Q: The target is a Knr4/Smi1-like domain-containing protein from Streptomyces.

Target sequence: MWIERIAEATHWEPLRLDIPWNSVEEDLGTPLPEDYKKLAETFGKGEFSEFLRVFTVDATRQFDLVRIWKKFLDGGPESGPDPAFKPYRMYRPGQRGLIPWAFGEMKCSYFWLASADEDPASWPIVTQGDPYPWHEVNMSTSEFVCRVLTDPDFEPFSIARLFPEPDFYPMD

Starting minibinder: SRLESLREQLRETKRAYDAYLKETAPGDDVRMKFFGDDKKDPRRRELFERMFFLFDQILEEVDSQ

Predicted complex (target, then binder):
């Protein structure tokens, strides 16, 4: 439903990419939200509205979900909150914490507050940007993306205020 | 229109910022987008501040319509 709305709003012909999610989820040690996986399969690599880039499985590794997560782990303290993410911790198997899943321009970043012991569909979205502090919302990934792209009143931020006609530019 | 011009300026500035990050932090540009302190590099700071200014101008223009 939300993914169909995003595809319609961006005038995008849905793809049906075959992404090796089992390998991704084994590396992370948790299943991922089903609607996020469907969103990635529908669009592939690219950028929404000159703003939002949802991480996928990326052969160039620049916006690869697992690689980015591992980079954040390698840069942070093993046992405590990373100062860059205070008051949150990075996700590890056995530790509730942030998994990054998208980046937006103007230093906006988007995470799940994830736990391997919880249903991924229940994970809150956690976001931070230069125009706003940390913001936590209980919403599905697909609804969140739809509102960021199409609802100019969506808090904490929607690119629809700048770009009221969404589009999607595929990238290699 | 003024709005279209502001959006084009924003896209242009974004591309300049991205190119500068790739030039000055090759292989690390994505992490620099998330965590980089733009204030320590005058050019990076200038490009980011210009994007933020254009963002505010676009919002003002939209709000005035």
């Amino acid at each position: 439903m939300w993914i169909e709305r995003i595809a319609e709003a961006t005038h995008w012909e849905p793809l049906r990419l075959d992404i090796p999610w089992n390998s991704v989820e084994e590396d992370l040690g948790t299943p991922l939200p089903e609607d996020y996986k469907k969103l990635a399969e529908t669009f592939g690599k690219g950028e929404f509205s000159e703003f939002l880039r949802v991480f996928t499985v990326d052969a160039t590794r620049q916006f690869d979900l697992v690689r980015i997560w591992k980079k954040f782990l390698d840069g942070g303290p093993e046992s405590g909150p990373d100062p860059a993410f205070k008051p949150y911790r990075m996700y590890r198997p056995g530790q509730r914490g942030l998994i990054p899943w998208a980046f937006g321009e103007m230093k906006c970043s988007y995470f799940w507050l994830a736990s391997a012991d919880e249903d991924p569909a229940s994970w809150p979205i956690v976001t931070q940007g230069d125009p706003y502090p940390w913001h936590e919302v209980n919403m599905s990934t697909s609804e969140f993306v739809c509102r960021v792209l199409t609802d100019p009143d969506f808090e904490p931020f929607s690119i629809a205020r700048l770009f009221p006609e969404p589009d999607f530019y595929p990238m290699d | 229109s003024r709005l279209e011009s502001l959006r084009e300026q924003l896209r242009e500035t974004k591309r300049a910022y991205d190119a500068y990050l790739k030039e000055t932090a090759p292989g690390d540009d994505v992490r620099m987008k998330f965590f980089g302190d733009d204030k320590k590099d005058p050019r990076r700071r200038e490009l980011f501040e210009r994007m933020f200014f254009l963002f505010d101008q676009i919002l003002e223009e939209v709000d005035s319509q």

A: The structures and binding outcomes here are computed predictions, which only experiments could confirm.

Q: The first step is Glu23Lys/Lys33Leu. Binder Glu23 has no stable contact with the target, while Lys33, in helix 2, forms a salt bridge with target Glu105. What happens?

A: The design ranks lower, so the start remains the reference. It has no reliable predicted placement on the target. Losing the salt bridge may matter, but the edits cannot be judged separately.

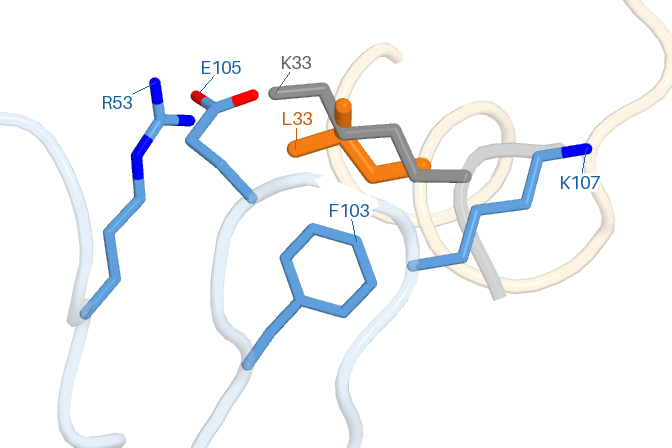
Lys33Leu, with the old side chain gray, the new one orange, and target Arg53, Phe103, Glu105 and Lys107 blue. The close-ups each come from a single predicted structure, whose polar contacts are dashed; the discussion ignores those that don't recur across predictions.

Q: What about Arg7Phe/Asp18Lys, in helix 1? Arg7 hydrogen-bonds to the target's Leu162 backbone and rests against Pro164. Binder Asp18 sits near the like-charged target Glu105.

A: This variant is far less likely to bind, by the model. Its position is too uncertain to read contacts from, and either edit could be responsible.

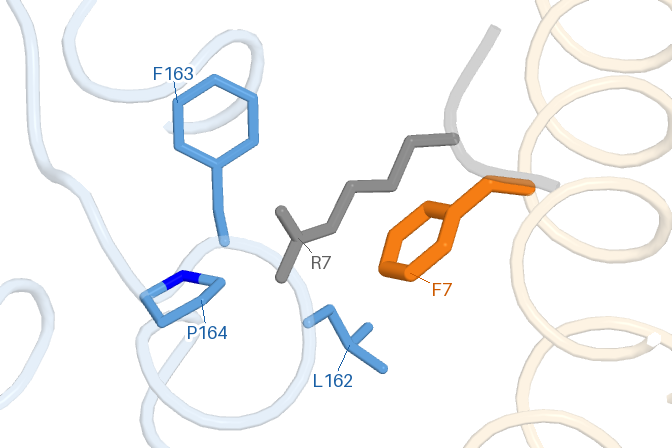
Arg7Phe beside target Leu162, Phe163 and Pro164.

Q: And Asp29Glu/Val62Glu? Asp29, in helix 2, grazes target Gln62, and Val62, in helix 3, grazes target Arg161.

A: The ranking is about level, and the reference stays. Binder Glu29 hydrogen-bonds to Gln62 and binder Glu62 forms a salt bridge with Arg161. These gains may be offset by binder Lys14 losing its hydrogen bond to the backbone of target Glu50.

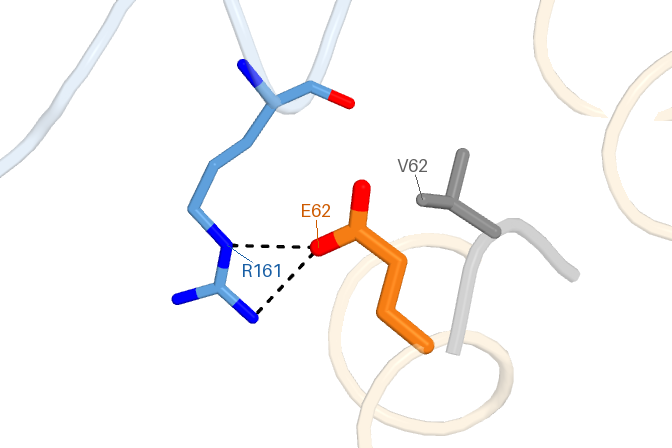
Val62Glu beside target Arg161.

Q: Arg11, in helix 1, lies against target Glu50. How does Arg11Glu fare?

A: It ranks lower, with no dependable pose. The new negative charge probably repels Glu50.

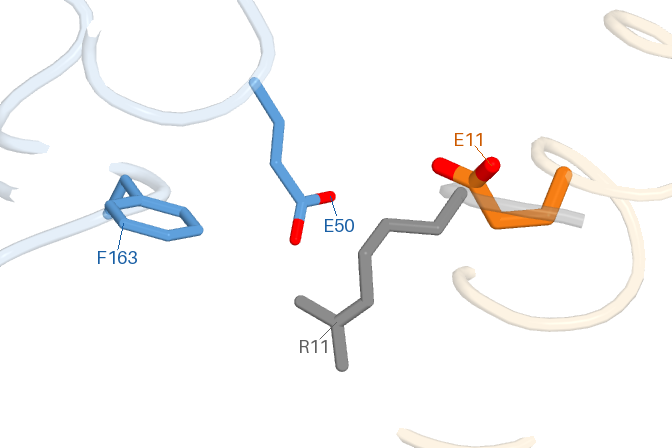
Arg11Glu with target Glu50 and Phe163.

Q: Phe55, in helix 3, touches target Met106, Phe157 and Leu162. What does Phe55Arg do?

A: It makes binding far more likely, by the model, and becomes the reference. Arginine keeps the Met106 and Leu162 contacts and hydrogen-bonds to the backbone of target Asp130. Its hydrocarbon stem seems to do much of the ring's packing, while its tip reaches a polar partner the ring cannot use.

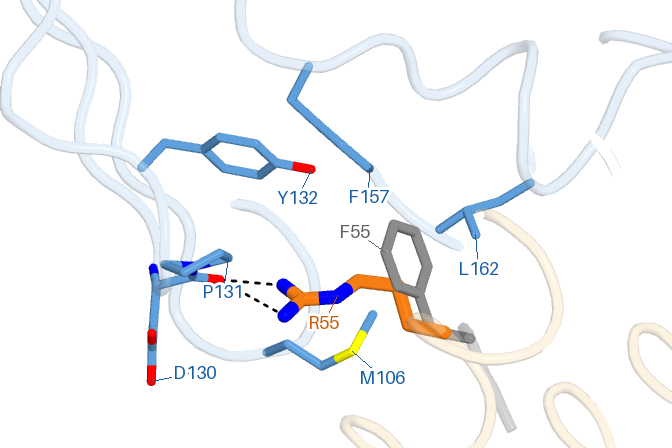
Phe55Arg among target Met106, Asp130, Phe157 and Leu162.

Q: Binder Arg7 now hydrogen-bonds to the target backbone at Arg161 and Leu162, and leans on Leu162 and Pro164. What follows from Arg7Val?

A: The design ranks far lower. Valine makes no lasting contact, presumably because it is short and its side chain cannot donate hydrogen bonds. Binder Arg15 also loses its salt bridge with target Glu50.

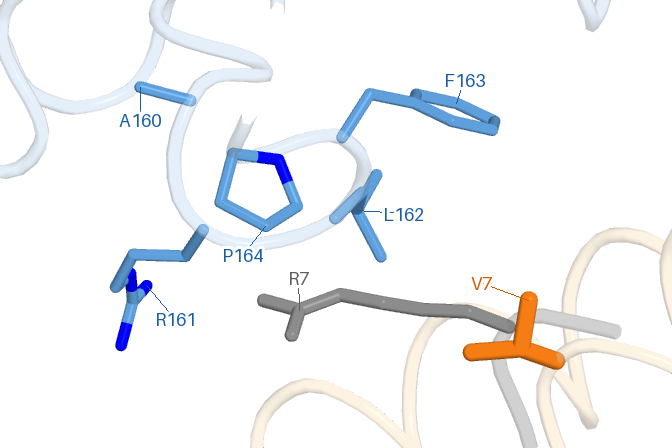
Arg7Val near target Arg161, Leu162 and Pro164.

Q: Phe35, in helix 2, sits against target Phe72. How about Phe35Leu?

A: That ranks lower. Leucine meets target Phe85 instead, and helix 1 loses packing against target Leu162 and Phe163. The aromatic ring may help hold the whole binder in position.

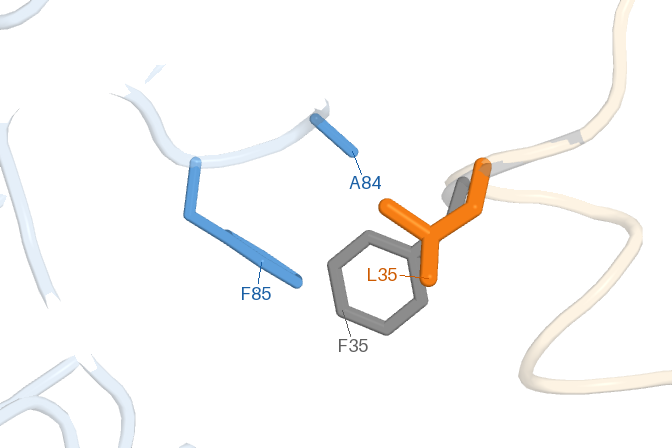
Phe35Leu near target Ala84 and Phe85, with the old binder overlaid on the new pose.

Q: What if Arg7Gln replaces the arginine that bonds to the target's Arg161 and Leu162 backbone?

A: By the model, binding is far less likely. Glutamine keeps the Arg161 hydrogen bond and touches target Pro164, but loses Leu162. Arginine's longer, charged side chain appears necessary for the full grip.

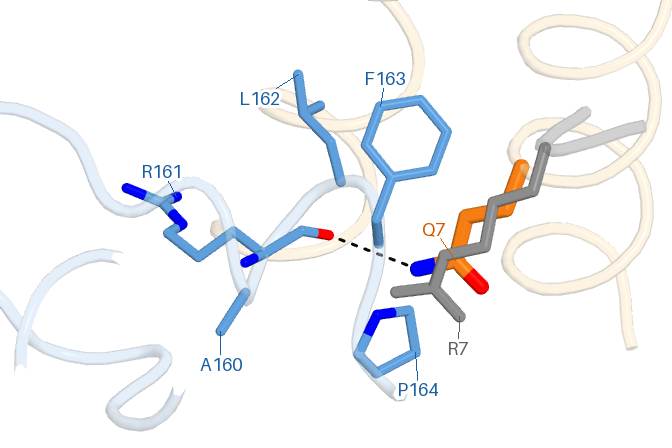
Arg7Gln beside target Arg161, Leu162 and Pro164.

Q: Arg31, in helix 2, is close to target Lys71, another positive charge. Where does Arg31Ile rank?

A: Higher, and it becomes the reference. Isoleucine lies against target Arg67, and binder Asp18 gains a salt bridge with target Arg53. Relief of charge repulsion is a plausible reason.

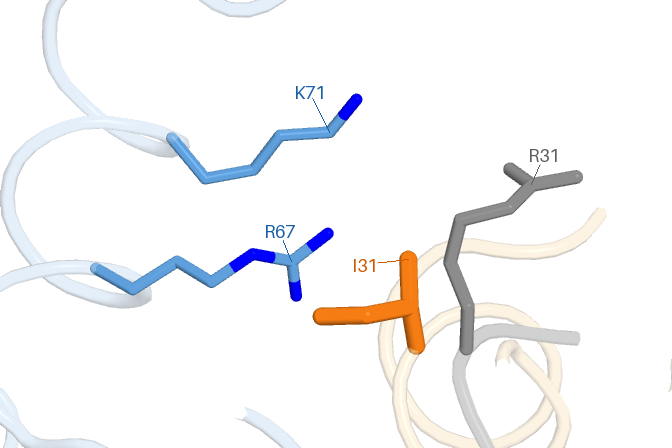
Arg31Ile with target Arg67 and Lys71.

Q: Gly27 lies in a binder loop, without a regular target partner. What does Gly27Asp change?

A: The rank hardly moves, so the edit is not kept. Asp27 makes backbone hydrogen bonds with target Gln62 and Arg67, and binder Asp28 pairs with Arg67. However, binder Ile31 and Phe35 lose packing on target Arg67 and Lys71, perhaps cancelling the benefit.

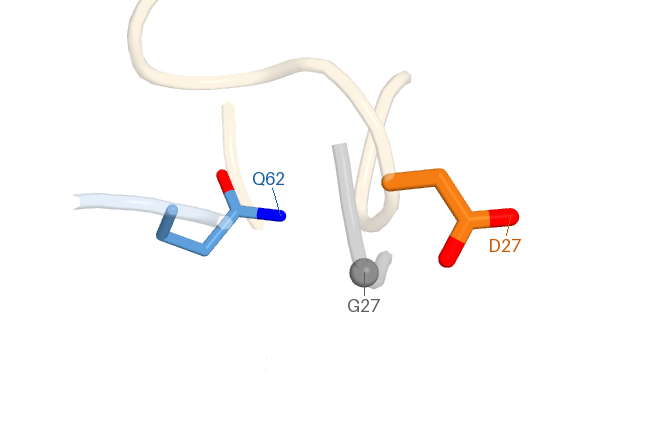
Gly27Asp beside target Gln62.

Q: Next is Asp28Thr/Phe34Leu. Asp28, in that loop, brushes target Arg67, and Phe34, in helix 2, contacts target Phe72 and Phe103. What is the result?

A: The pair ranks higher and is carried forward in the reference. Thr28 only skims target Gln62, while Leu34 nestles against target Ile68 and Phe103. Leucine may suit this hydrophobic patch better, though neither edit can be credited alone.

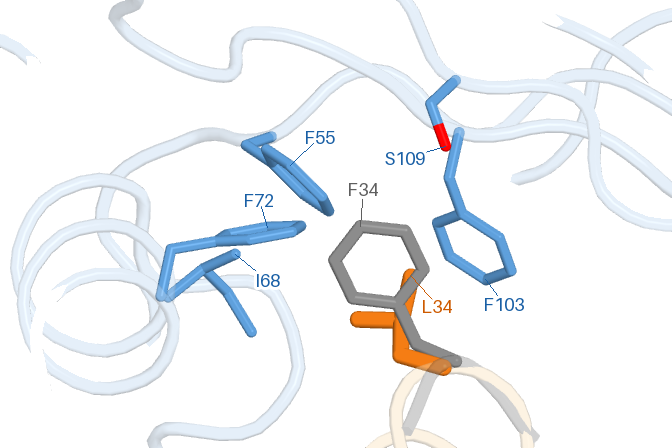
Phe34Leu among target Ile68, Phe72 and Phe103.

Q: Binder Arg7 still holds the target backbone at Arg161 and Leu162. How does Arg7Phe do by itself?

A: It ranks far lower, and no trustworthy pose emerges. A phenyl ring offers bulk but cannot make those hydrogen bonds, which likely explains the drop.

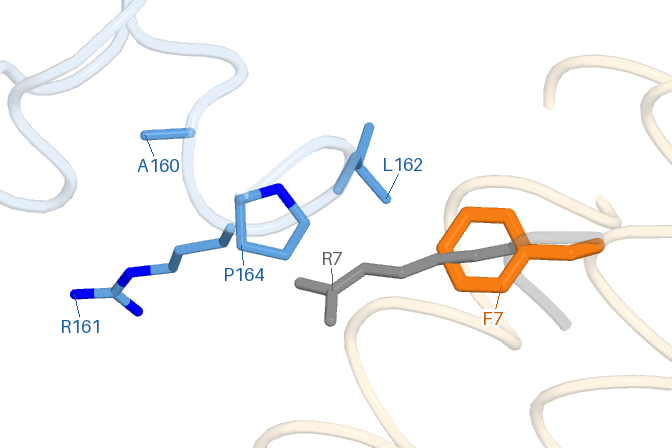
Arg7Phe near target Arg161, Leu162 and Pro164.

Q: Binder Lys33 pairs with the target's Glu105, touches its Phe103 and sits near its positive Arg53. What about Lys33Ile?

A: This design is less likely to bind, by the model. Isoleucine makes only a glancing contact with Arg53, and helix 2 loses hydrogen bonds to target Gln62. Binder Asp29 gains salt bridges with target Arg67 and Lys71, but these apparently cannot replace what lysine provides.

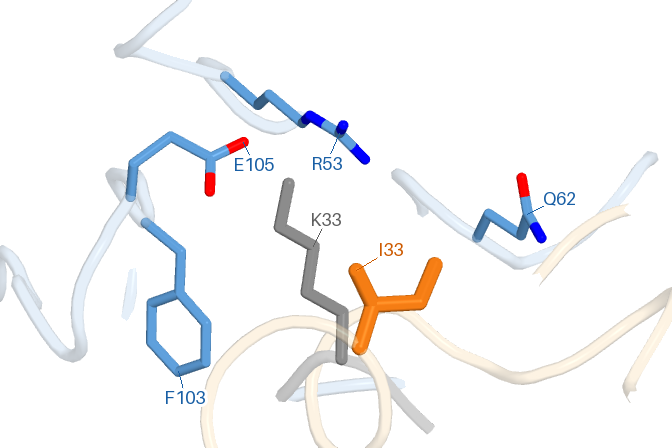
Lys33Ile with target Arg53, Gln62, Phe103 and Glu105.

Q: Lys14, in helix 1, forms a salt bridge with the target's Glu47 and lies along its Glu50 and Glu105, near Arg53. And Lys14Asn?

A: It ranks far lower. Asparagine retains only the Glu105 contact, and binder Arg7 loses part of its hold. This acidic patch seems to need a long, positive side chain.

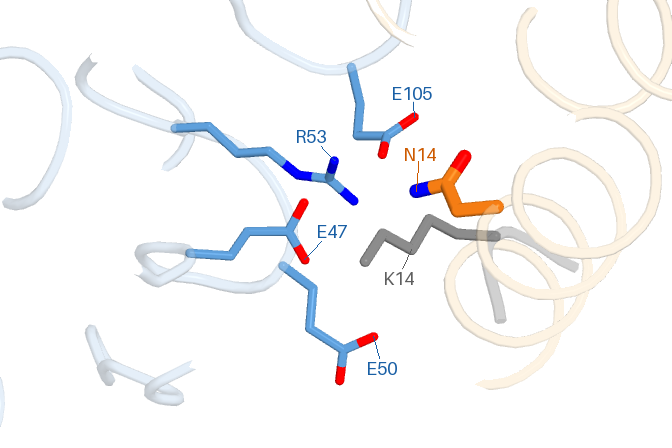
Lys14Asn among target Glu47, Glu50, Arg53 and Glu105.

Q: Leu59, in helix 3, rests on target Arg161 and Leu162. What comes of Leu59Ala?

A: Binding becomes far less likely, by the model. Alanine scarcely reaches Arg161, and binder Arg55 trades its hydrogen bond with target Asp130 for one with target Tyr132. Leucine's bulk probably keeps this helix seated.

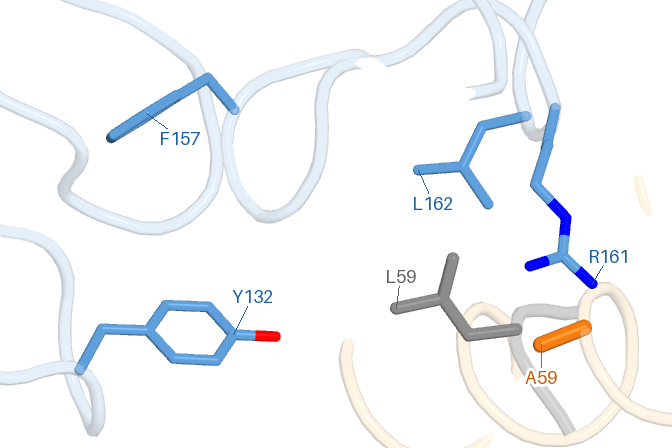
Leu59Ala near target Tyr132, Phe157, Arg161 and Leu162.

Q: Asp38, in a binder loop, forms a salt bridge with target Lys107. How does Asp38Tyr compare?

A: It ranks about the same, leaving the reference in place. Tyrosine lies against Lys107, and new contacts appear elsewhere, including binder Phe48 with target Met106. Together these may make up for the lost charge pair.

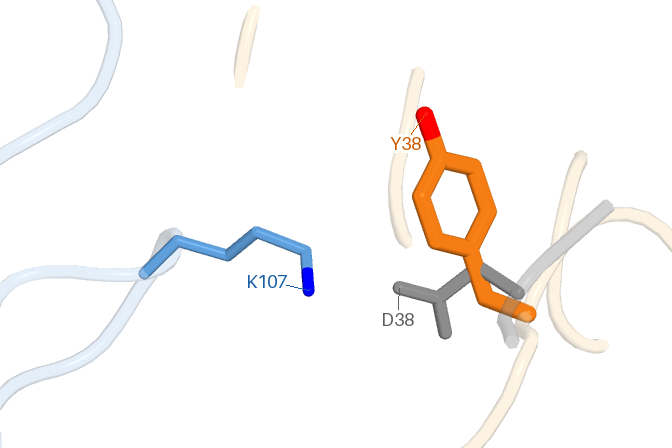
Asp38Tyr beside target Lys107.

Q: Binder Phe35 now touches target Ile68, Lys71 and Phe72. What happens with Phe35Asp?

A: The variant ranks lower. Aspartate finds no consistent partner, and the contacts of helix 2 rearrange, losing hydrogen bonds to target Gln62. A small, charged side chain is probably a poor match for this largely hydrophobic surface.

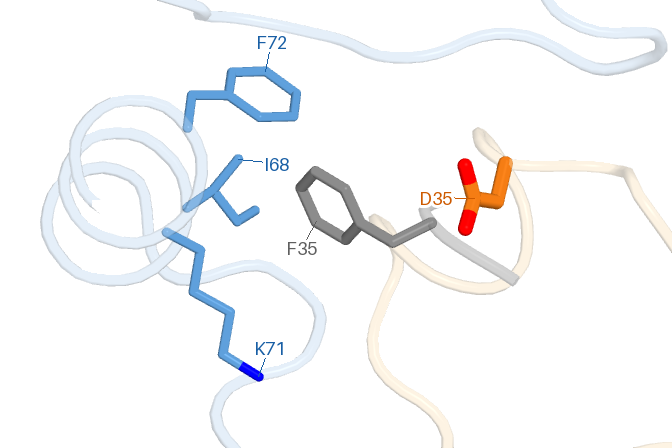
Phe35Asp with target Ile68, Lys71 and Phe72.

Q: Which design is best overall?

A: The reference carrying Asp28Thr/Arg31Ile/Phe34Leu/Phe55Arg. It ranks far higher than the start, and its interface is predicted with confidence.

Its sequence: SRLESLREQLRETKRAYDAYLKETAPGTDVIMKLFGDDKKDPRRRELFERMFFLRDQILEEVDSQ

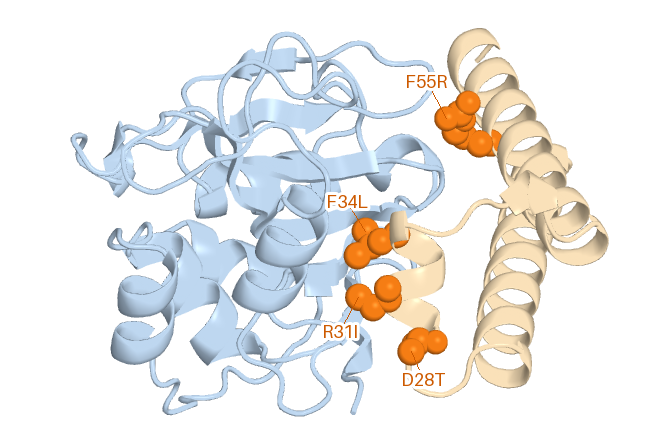
The final complex, with the target pale blue, the binder pale orange and side chains that differ from the start as orange spheres.

Q: What does this target want from a binder?

A: In binder helix 1, the predictions favor long, positive side chains: Arg7 for the target backbone at Arg161 and Leu162, and Arg11 and Lys14 for the acidic patch around target Glu47 and Glu50.

In helix 2, they favor Lys33 opposite target Glu105, an uncharged Ile31 near target Lys71, and an aromatic Phe35 against target Phe72. Leu34 fits alongside, at least when paired with Thr28. In helix 3, they favor Arg55, which combines packing with a hydrogen bond to the target's Asp130 backbone, and a bulky, hydrophobic Leu59.

They argue against replacing binder Arg7, reversing the charge at position 11, removing it at 14 or 33, or shrinking the side chains at 35 or 59. Extra polar contacts from binder positions 27, 29 and 62 bring no clear predicted gain, so a new contact is best weighed against whatever is lost elsewhere.